A nanobody against a probable glycine cleavage system H protein

The surface this nanobody covered on its target, a probable glycine cleavage system H protein, was a patch of strands, loops and short helical stretches, where aliphatic side chains lay among charged and polar ones. No experiment stands behind this account: the structures were modelled, and every verdict on binding came from a calculation.

Target sequence: MEYEVRNDRLYTKTHEWAKIEEGNKARVGLTDYAVKKLGDIVYIELPEVGTEITKGSEAGTVDSVKASESIYAPLSGKVIEVNSEVTEDVTKIMESPYDEGWLFLIEISNSEEINELLKPEDYEKLIQEEET

Starting nanobody: QVQLVESGGGLVQAGGSLRLSCAASGYTDSVFAYGWFRQAPGKEREGVAAMLAGSPGALYADSVKGRFTISRDKGKNTVYLQMDSLKPEDTATYYCAAGDRFSFDTANAQWGQGTQVTVSS

Here is the predicted structure of the unmutated complex.
Amino acid sequence: MEYEVRNDRLYTKTHEWAKIEEGNKARVGLTDYAVKKLGDIVYIELPEVGTEITKGSEAGTVDSVKASESIYAPLSGKVIEVNSEVTEDVTKIMESPYDEGWLFLIEISNSEEINELLKPEDYEKLIQEEET
Amino acid sequence: QVQLVESGGGLVQAGGSLRLSCAASGYTDSVFAYGWFRQAPGKEREGVAAMLAGSPGALYADSVKGRFTISRDKGKNTVYLQMDSLKPEDTATYYCAAGDRFSFDTANAQWGQGTQVTVSS
């Protein structure tokens, strides 16, 4: 398999990851699959700190040389931090999508939504099916 | 199946601390999430803290945020609840839960027998 999937976080069908962190927080980014399918990323637009986002709504956009795609909120919550390093250097998203390439951090407002996210093994199955 | 055994409850003065333990055995690789719940006499059982089995992060009820910490030692298959700055209103029977989803109900989760925590003023 040419795409990495981390076992310490959850996933969306639209290829975002959500890592539950201490204090009712979730960190959000794009999966390795998403960044490889996008190709060379040239621009990213992230939500402002303080924005209330709703699961499944557009939280930002990512532009590559091939396409422009929406970044969808994996969980409802309030944006409490945005990764300014990736807006200054978008290559971090491609080079380290699960670590330095994280996008924003939210304070979770509806923990029931966690049950709707994909476990790592289910996300692996999803991307394998998309490759066929 | 997963079996859960709580320990560490007891009597403590207000402002004190206790650490609850929940020993998990059986098919622990099947567990998606662990949680701590409590029930005081005449009250409904309420969630206190929860975490994913594969993640160090956790969610807390507002009433305990900043005072309680859930954690897990994967090597010992033990889930902990560190309770600091205890108040008389924390008095309850505390239950450990393990489930195949984040929301723990009777049908979807395994429950321990509970351990009593009593906080005196």

Numbering runs sequentially along each chain and follows no antibody scheme. At the start, the binder's Phe32 in CDR1 lay against target Leu10 and Lys119, and its Leu52 in CDR2 rested on target Ile20. From CDR3, Arg101 touched target Asn115, while Phe102 met target Ile114 and made a backbone hydrogen bond to Asn115. Each step made one swap in the running best.

Leu59Ser, in CDR2, gave a large predicted loss. The leucine had only grazed target Ser111, yet with serine the binder could not be placed reliably. That faint contact did not explain the drop, though a small polar group may have been a poor cover for the nonpolar surface nearby.

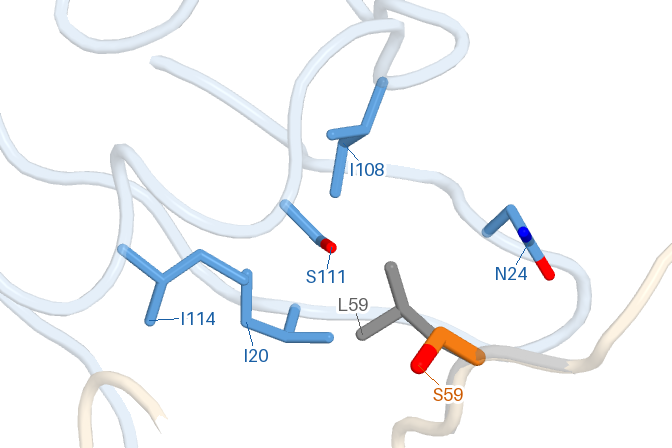
Leu59Ser laid onto the earlier pose, with the old side chain gray, the new one orange and target residues, including Ile20, Ser111 and Ile114, blue. Here and below, any dashes link polar atoms that lie close in one sampled model; the text follows the consensus of the predictions, so the two can differ.

Pro56Asp, also in CDR2, ranked higher and became the running best. Both residues merely brushed target Glu22, but elsewhere the binder's Leu59 gained target Ile114 and its Phe102 gained target Ile20. Removing the proline's constraint may have let the loop settle differently.

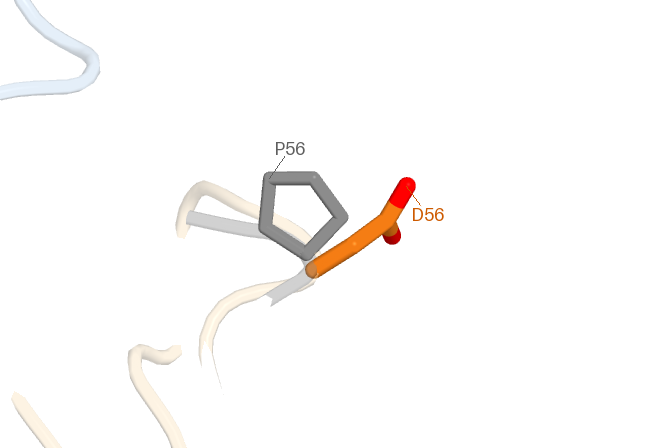
Pro56Asp, with no target residue close enough to be drawn.

With Leu52Ile, computed binding went up, and the swap was kept. Isoleucine sat on target Ile20 as leucine had. The binder's Leu59 picked up target Ile108, and framework Lys65 touched target Gly23 and hydrogen-bonded to its backbone, while Phe102 left Ile20. Branching closer to the backbone perhaps adjusted the fit while preserving the hydrophobic pairing.

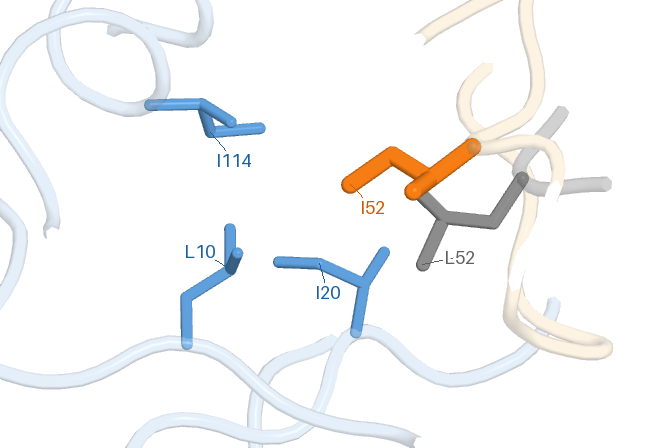
Leu52Ile beside target Leu10, Ile20 and Ile114.

Ala58Leu was predicted to bind far worse. This CDR2 alanine had made main-chain hydrogen bonds with target Gly23 and Asn24, and the variant had no dependable pose. With the two backbones so close, a larger side chain was probably hard to accommodate.

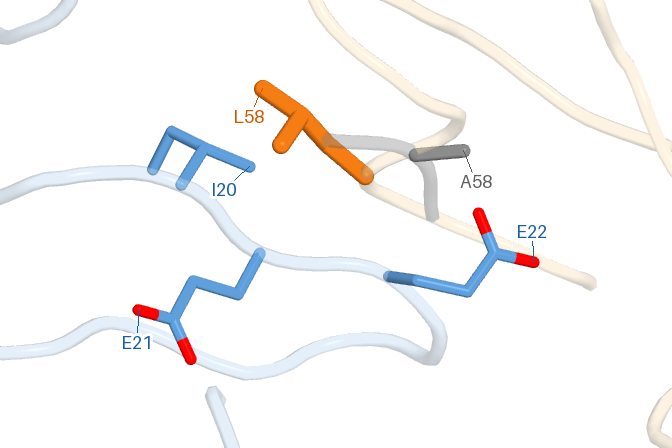
Ala58Leu laid onto the earlier pose, near target Ile20, Glu21 and Glu22.

Gly54Leu brought a predicted gain and joined the two retained swaps in the running best. Glycine at this CDR2 position had scarcely reached target Asn7 and Asp8, whereas leucine packed against Asp8, Leu10 and Pro120, apparently covering surface that had been left open. The binder's Phe32, Ser55 and Ala58 also gained target Ile114, Lys19 and Glu22, respectively, although Lys65 let go of target Gly23.

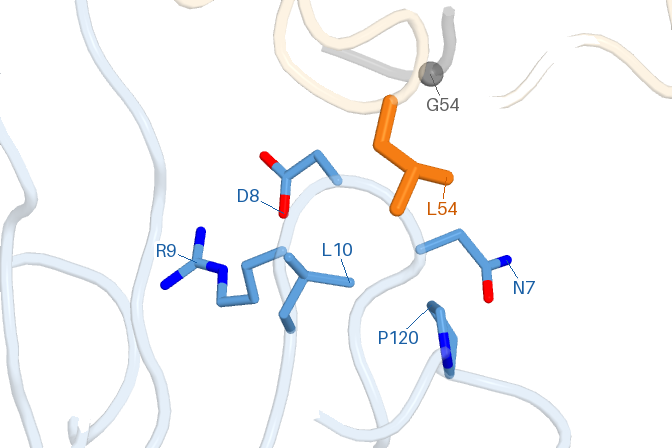
Gly54Leu among target Asn7, Asp8, Arg9, Leu10 and Pro120.

Leu59Phe ranked lower. By now the leucine lay against target Ile20, Asn24 and Ile114. The ring kept Asn24 but traded those two isoleucines for Ile108 and Ser111, and the binder's Ala58 lost target Glu22. Hydrophobicity alone, it seemed, did not guarantee an equally good fit.

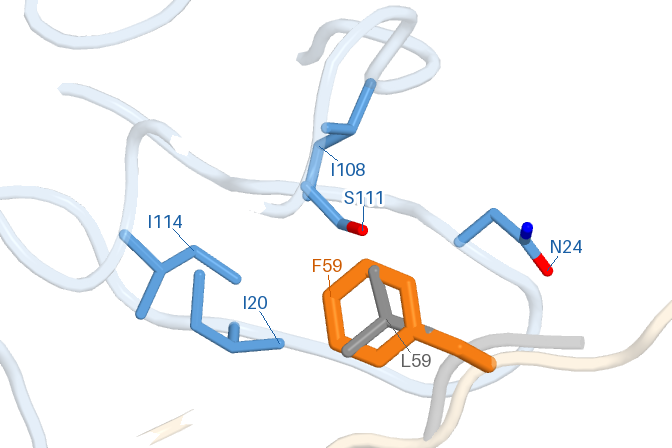
Leu59Phe with target Ile20, Asn24, Ile108, Ser111 and Ile114.

Computed binding went down sharply with Gly57Phe. This CDR2 glycine had skimmed target Ile20, Glu21 and Glu22, and the variant found no convincing placement. The loop may have passed too near the target here to admit a side chain.

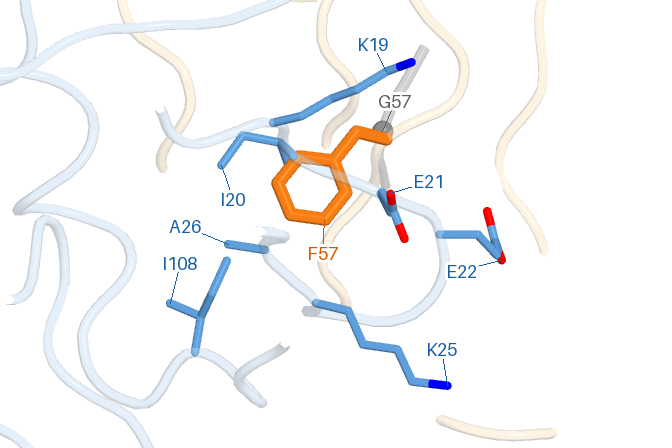
Gly57Phe laid onto the earlier pose, with target residues including Lys19, Ile20, Glu21 and Glu22.

Leu59Tyr ranked about level, so leucine stayed. Like phenylalanine, tyrosine left target Ile20 and Ile114 for Ile108 and Ser111, held on to Asn24, and cost the binder's Ala58 its packing on target Glu22. This time, however, the binder's Ile52 gained target Leu10 and Lys65 recovered its hydrogen bond to the backbone of target Gly23. Those additions may have offset the losses.

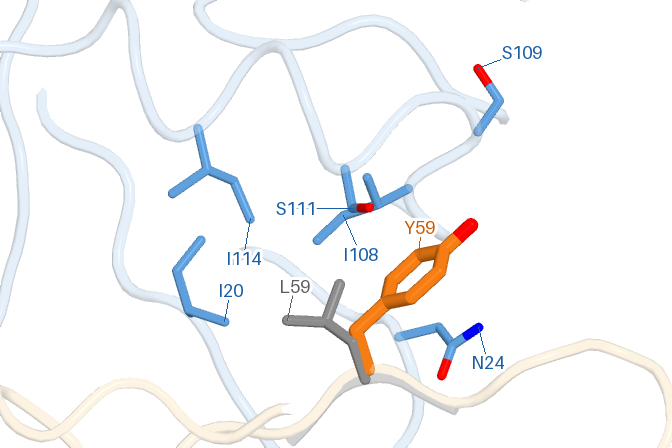
Leu59Tyr with target residues including Ile20, Asn24, Ile108, Ser111 and Ile114.

Gly57Ala produced a large predicted loss. One added methyl group replaced the light touch on target Ile20, Glu21 and Glu22 with an uncertain pose. Either there was almost no room, or the loop needed backbone angles that glycine adopts most easily.

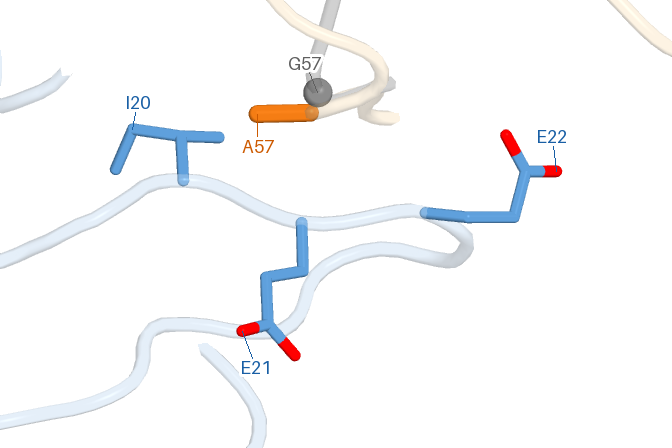
Gly57Ala laid onto the earlier pose, beside target Ile20, Glu21 and Glu22.

Gly57Asn ranked far lower, again with no trustworthy placement against that stretch of the target. Asparagine is polar and tolerates some glycine-like conformations, so this result leaned toward lack of space as the explanation, without settling it.

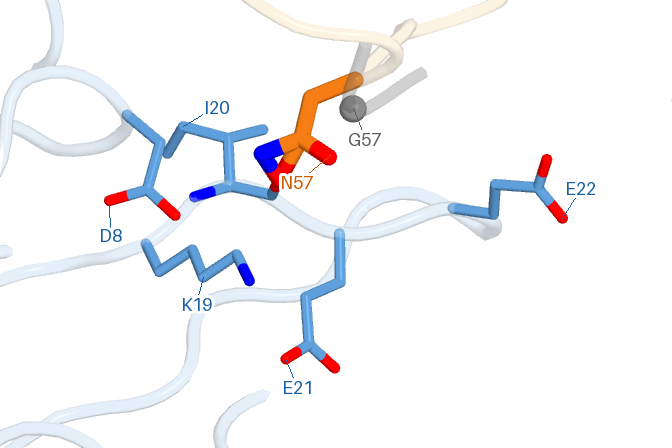
Gly57Asn near target Asp8, Lys19, Ile20, Glu21 and Glu22.

Leu54Ile left computed binding essentially unchanged and was not carried forward. Isoleucine kept leucine's contacts with target Asp8, Leu10 and Pro120 and added Arg9. The site appeared to accept either branching pattern in an aliphatic side chain of this size.

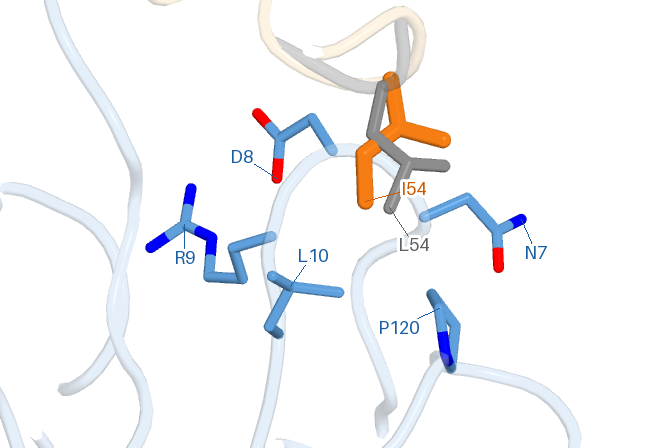
Leu54Ile among target Asp8, Arg9, Leu10 and Pro120.

Ala58Pro was predicted to bind much worse, and its position on the target was unresolved. In the running best, the alanine packed on target Glu22 and formed main-chain hydrogen bonds with Glu21, Gly23 and Asn24. Proline has no amide hydrogen and restricts the backbone, and either property could have broken that pairing.

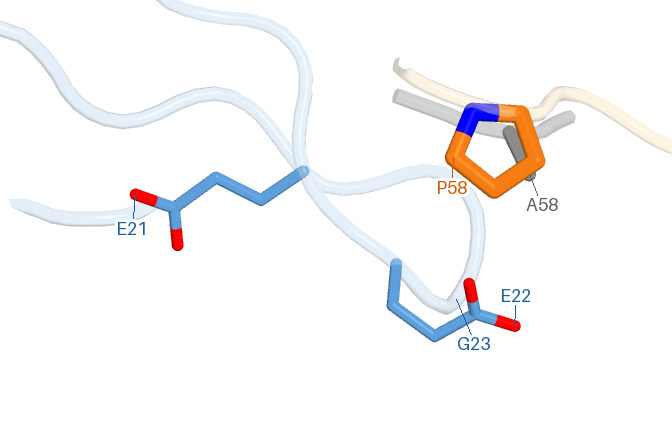
Ala58Pro beside target Glu21, Glu22 and Gly23.

For Leu54Asn, computed binding went down. Asparagine gave up the packing on target Asp8, Leu10 and Pro120 and only brushed Asn7 and Asp8, much as glycine had. The binder's Phe32 lost target Ile114, Ser55 lost target Lys19, and Ala58 lost its backbone bond to target Glu21. Nonpolar packing at this position seemed to help seat other parts of the binder too.

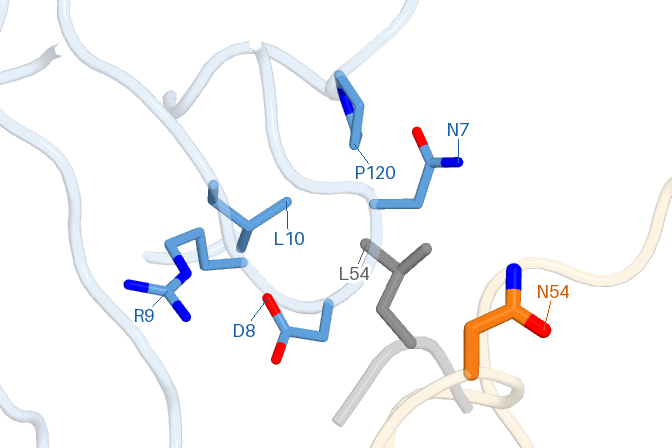
Leu54Asn with target Asn7, Asp8, Leu10 and Pro120.

Ser103Gly, in CDR3, ranked far lower. Serine had lightly touched target Glu112 and Asn115, and glycine still grazed Asn115, so little changed locally. Elsewhere the binder's Phe102 lost target Ser111, Leu59 lost target Asn24, and framework Tyr60 lost its packing on target Glu22. A more flexible CDR3 might have shifted the whole binder, but the contacts gave no firm cause.

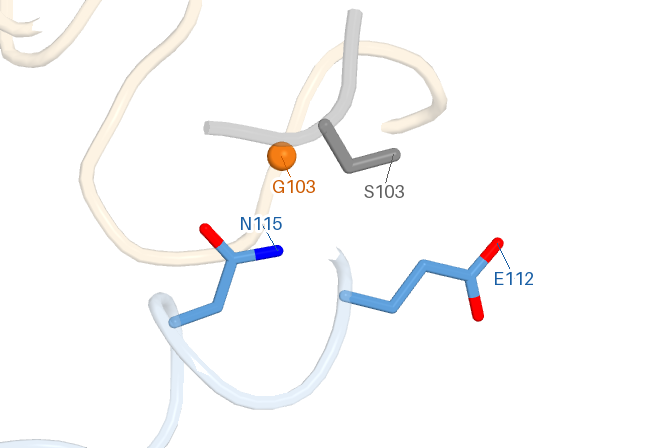
Ser103Gly beside target Glu112 and Asn115.

A large predicted loss followed Leu54Tyr. The ring still met target Leu10 and Pro120 but dropped Asp8. The binder's Ser55 came off target Lys19, and Ala58 lost both its backbone bond to target Glu21 and its packing on Glu22. Tyrosine was probably too bulky, easing the rest of CDR2 away from the target.

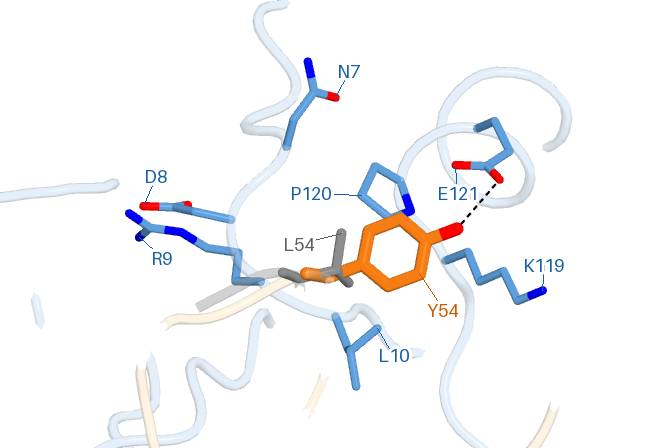
Leu54Tyr with target residues including Asp8, Leu10, Lys119 and Pro120.

Leu54Thr was predicted to bind worse. Threonine made a hydrogen bond to the backbone of target Asn7 in place of leucine's packing on Asp8, Leu10 and Pro120. The binder's Phe32, Ser55 and Ala58 suffered the same losses as with asparagine. One polar bond apparently could not substitute for the nonpolar cover.

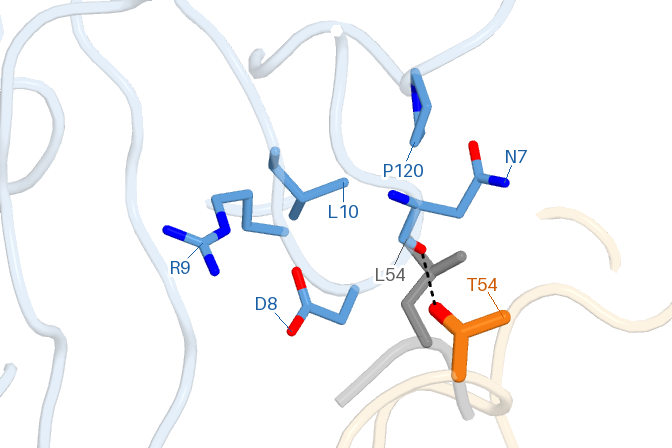
Leu54Thr with target Asn7, Asp8, Leu10 and Pro120.

Ala58Leu, now made in the design carrying Leu54, ranked far lower once more. This time there was a pose, and leucine retained alanine's backbone bonds to target Glu21, Gly23 and Asn24 and its packing on Glu22. The cost showed in the neighbours: the binder's Tyr60 lost its hydrogen bond and packing with Glu22, and Leu54 moved off target Leu10 while gaining Arg9. The added bulk seemed to disturb the surrounding fit even with the backbone pairing intact.

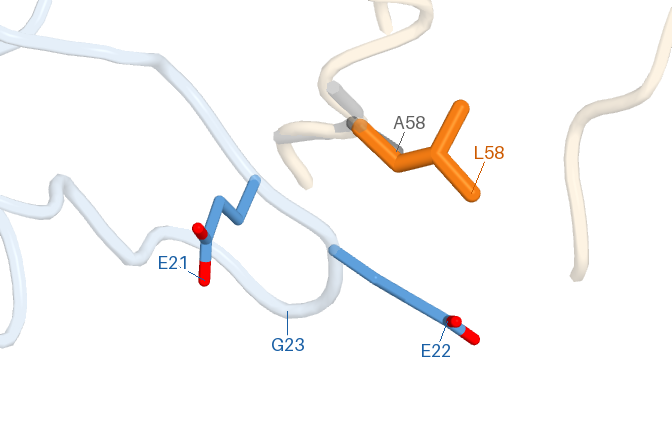
Ala58Leu beside target Glu21, Glu22 and Gly23.

The best design overall was Leu52Ile + Gly54Leu + Pro56Asp, with all its swaps in CDR2. It ranked far higher than the start, and its interface was predicted with confidence.

Final nanobody: QVQLVESGGGLVQAGGSLRLSCAASGYTDSVFAYGWFRQAPGKEREGVAAMIALSDGALYADSVKGRFTISRDKGKNTVYLQMDSLKPEDTATYYCAAGDRFSFDTANAQWGQGTQVTVSS

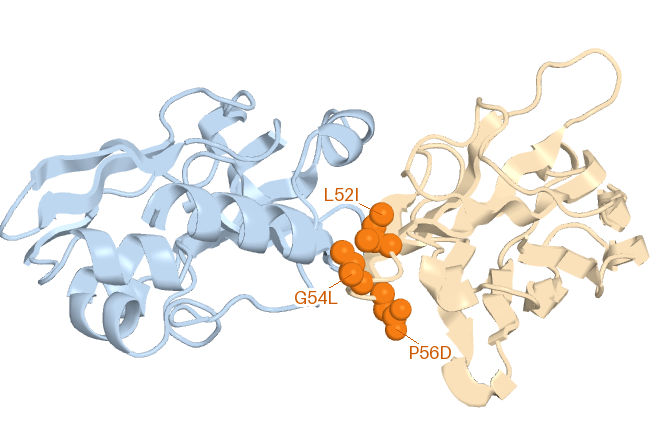
The whole final complex, with the target pale blue, the binder pale orange and the side chains that differ from the start as orange spheres.

For this target, the predictions favored a CDR2 that laid its backbone along target residues 20 to 24, with aliphatic side chains on either side. On the binder, that meant isoleucine at 52 against target Ile20, and leucine or isoleucine at 54 over target Asp8, Leu10 and Pro120. Position 59 suited leucine, against target Ile20, Asn24 and Ile114, with tyrosine about as good. Between them, the preferred residues were aspartate over proline at 56, glycine at 57, and alanine at 58 for the main-chain pairing.

Other modelled contacts completed the interface, though none was tested by a swap. The binder's Phe32 covered target Leu10, Ile114 and Lys119, and Ser55 hydrogen-bonded to the backbone of target Ile20. Framework Tyr60 bonded to target Glu22 and Asn24, and Lys65 formed a salt bridge with target Glu107. In CDR3, Asp100 and Phe102 made backbone hydrogen bonds to target Lys119 and Asn115, respectively.

The predictions argued against glycine, small polar residues or tyrosine at binder position 54, any of the side chains tried at 57, leucine or proline at 58, serine or phenylalanine at 59, and glycine at 103. A faint contact was no sign that a position was free to change, since Gly57 and Ser103 hardly met the target and were among the costliest residues to replace.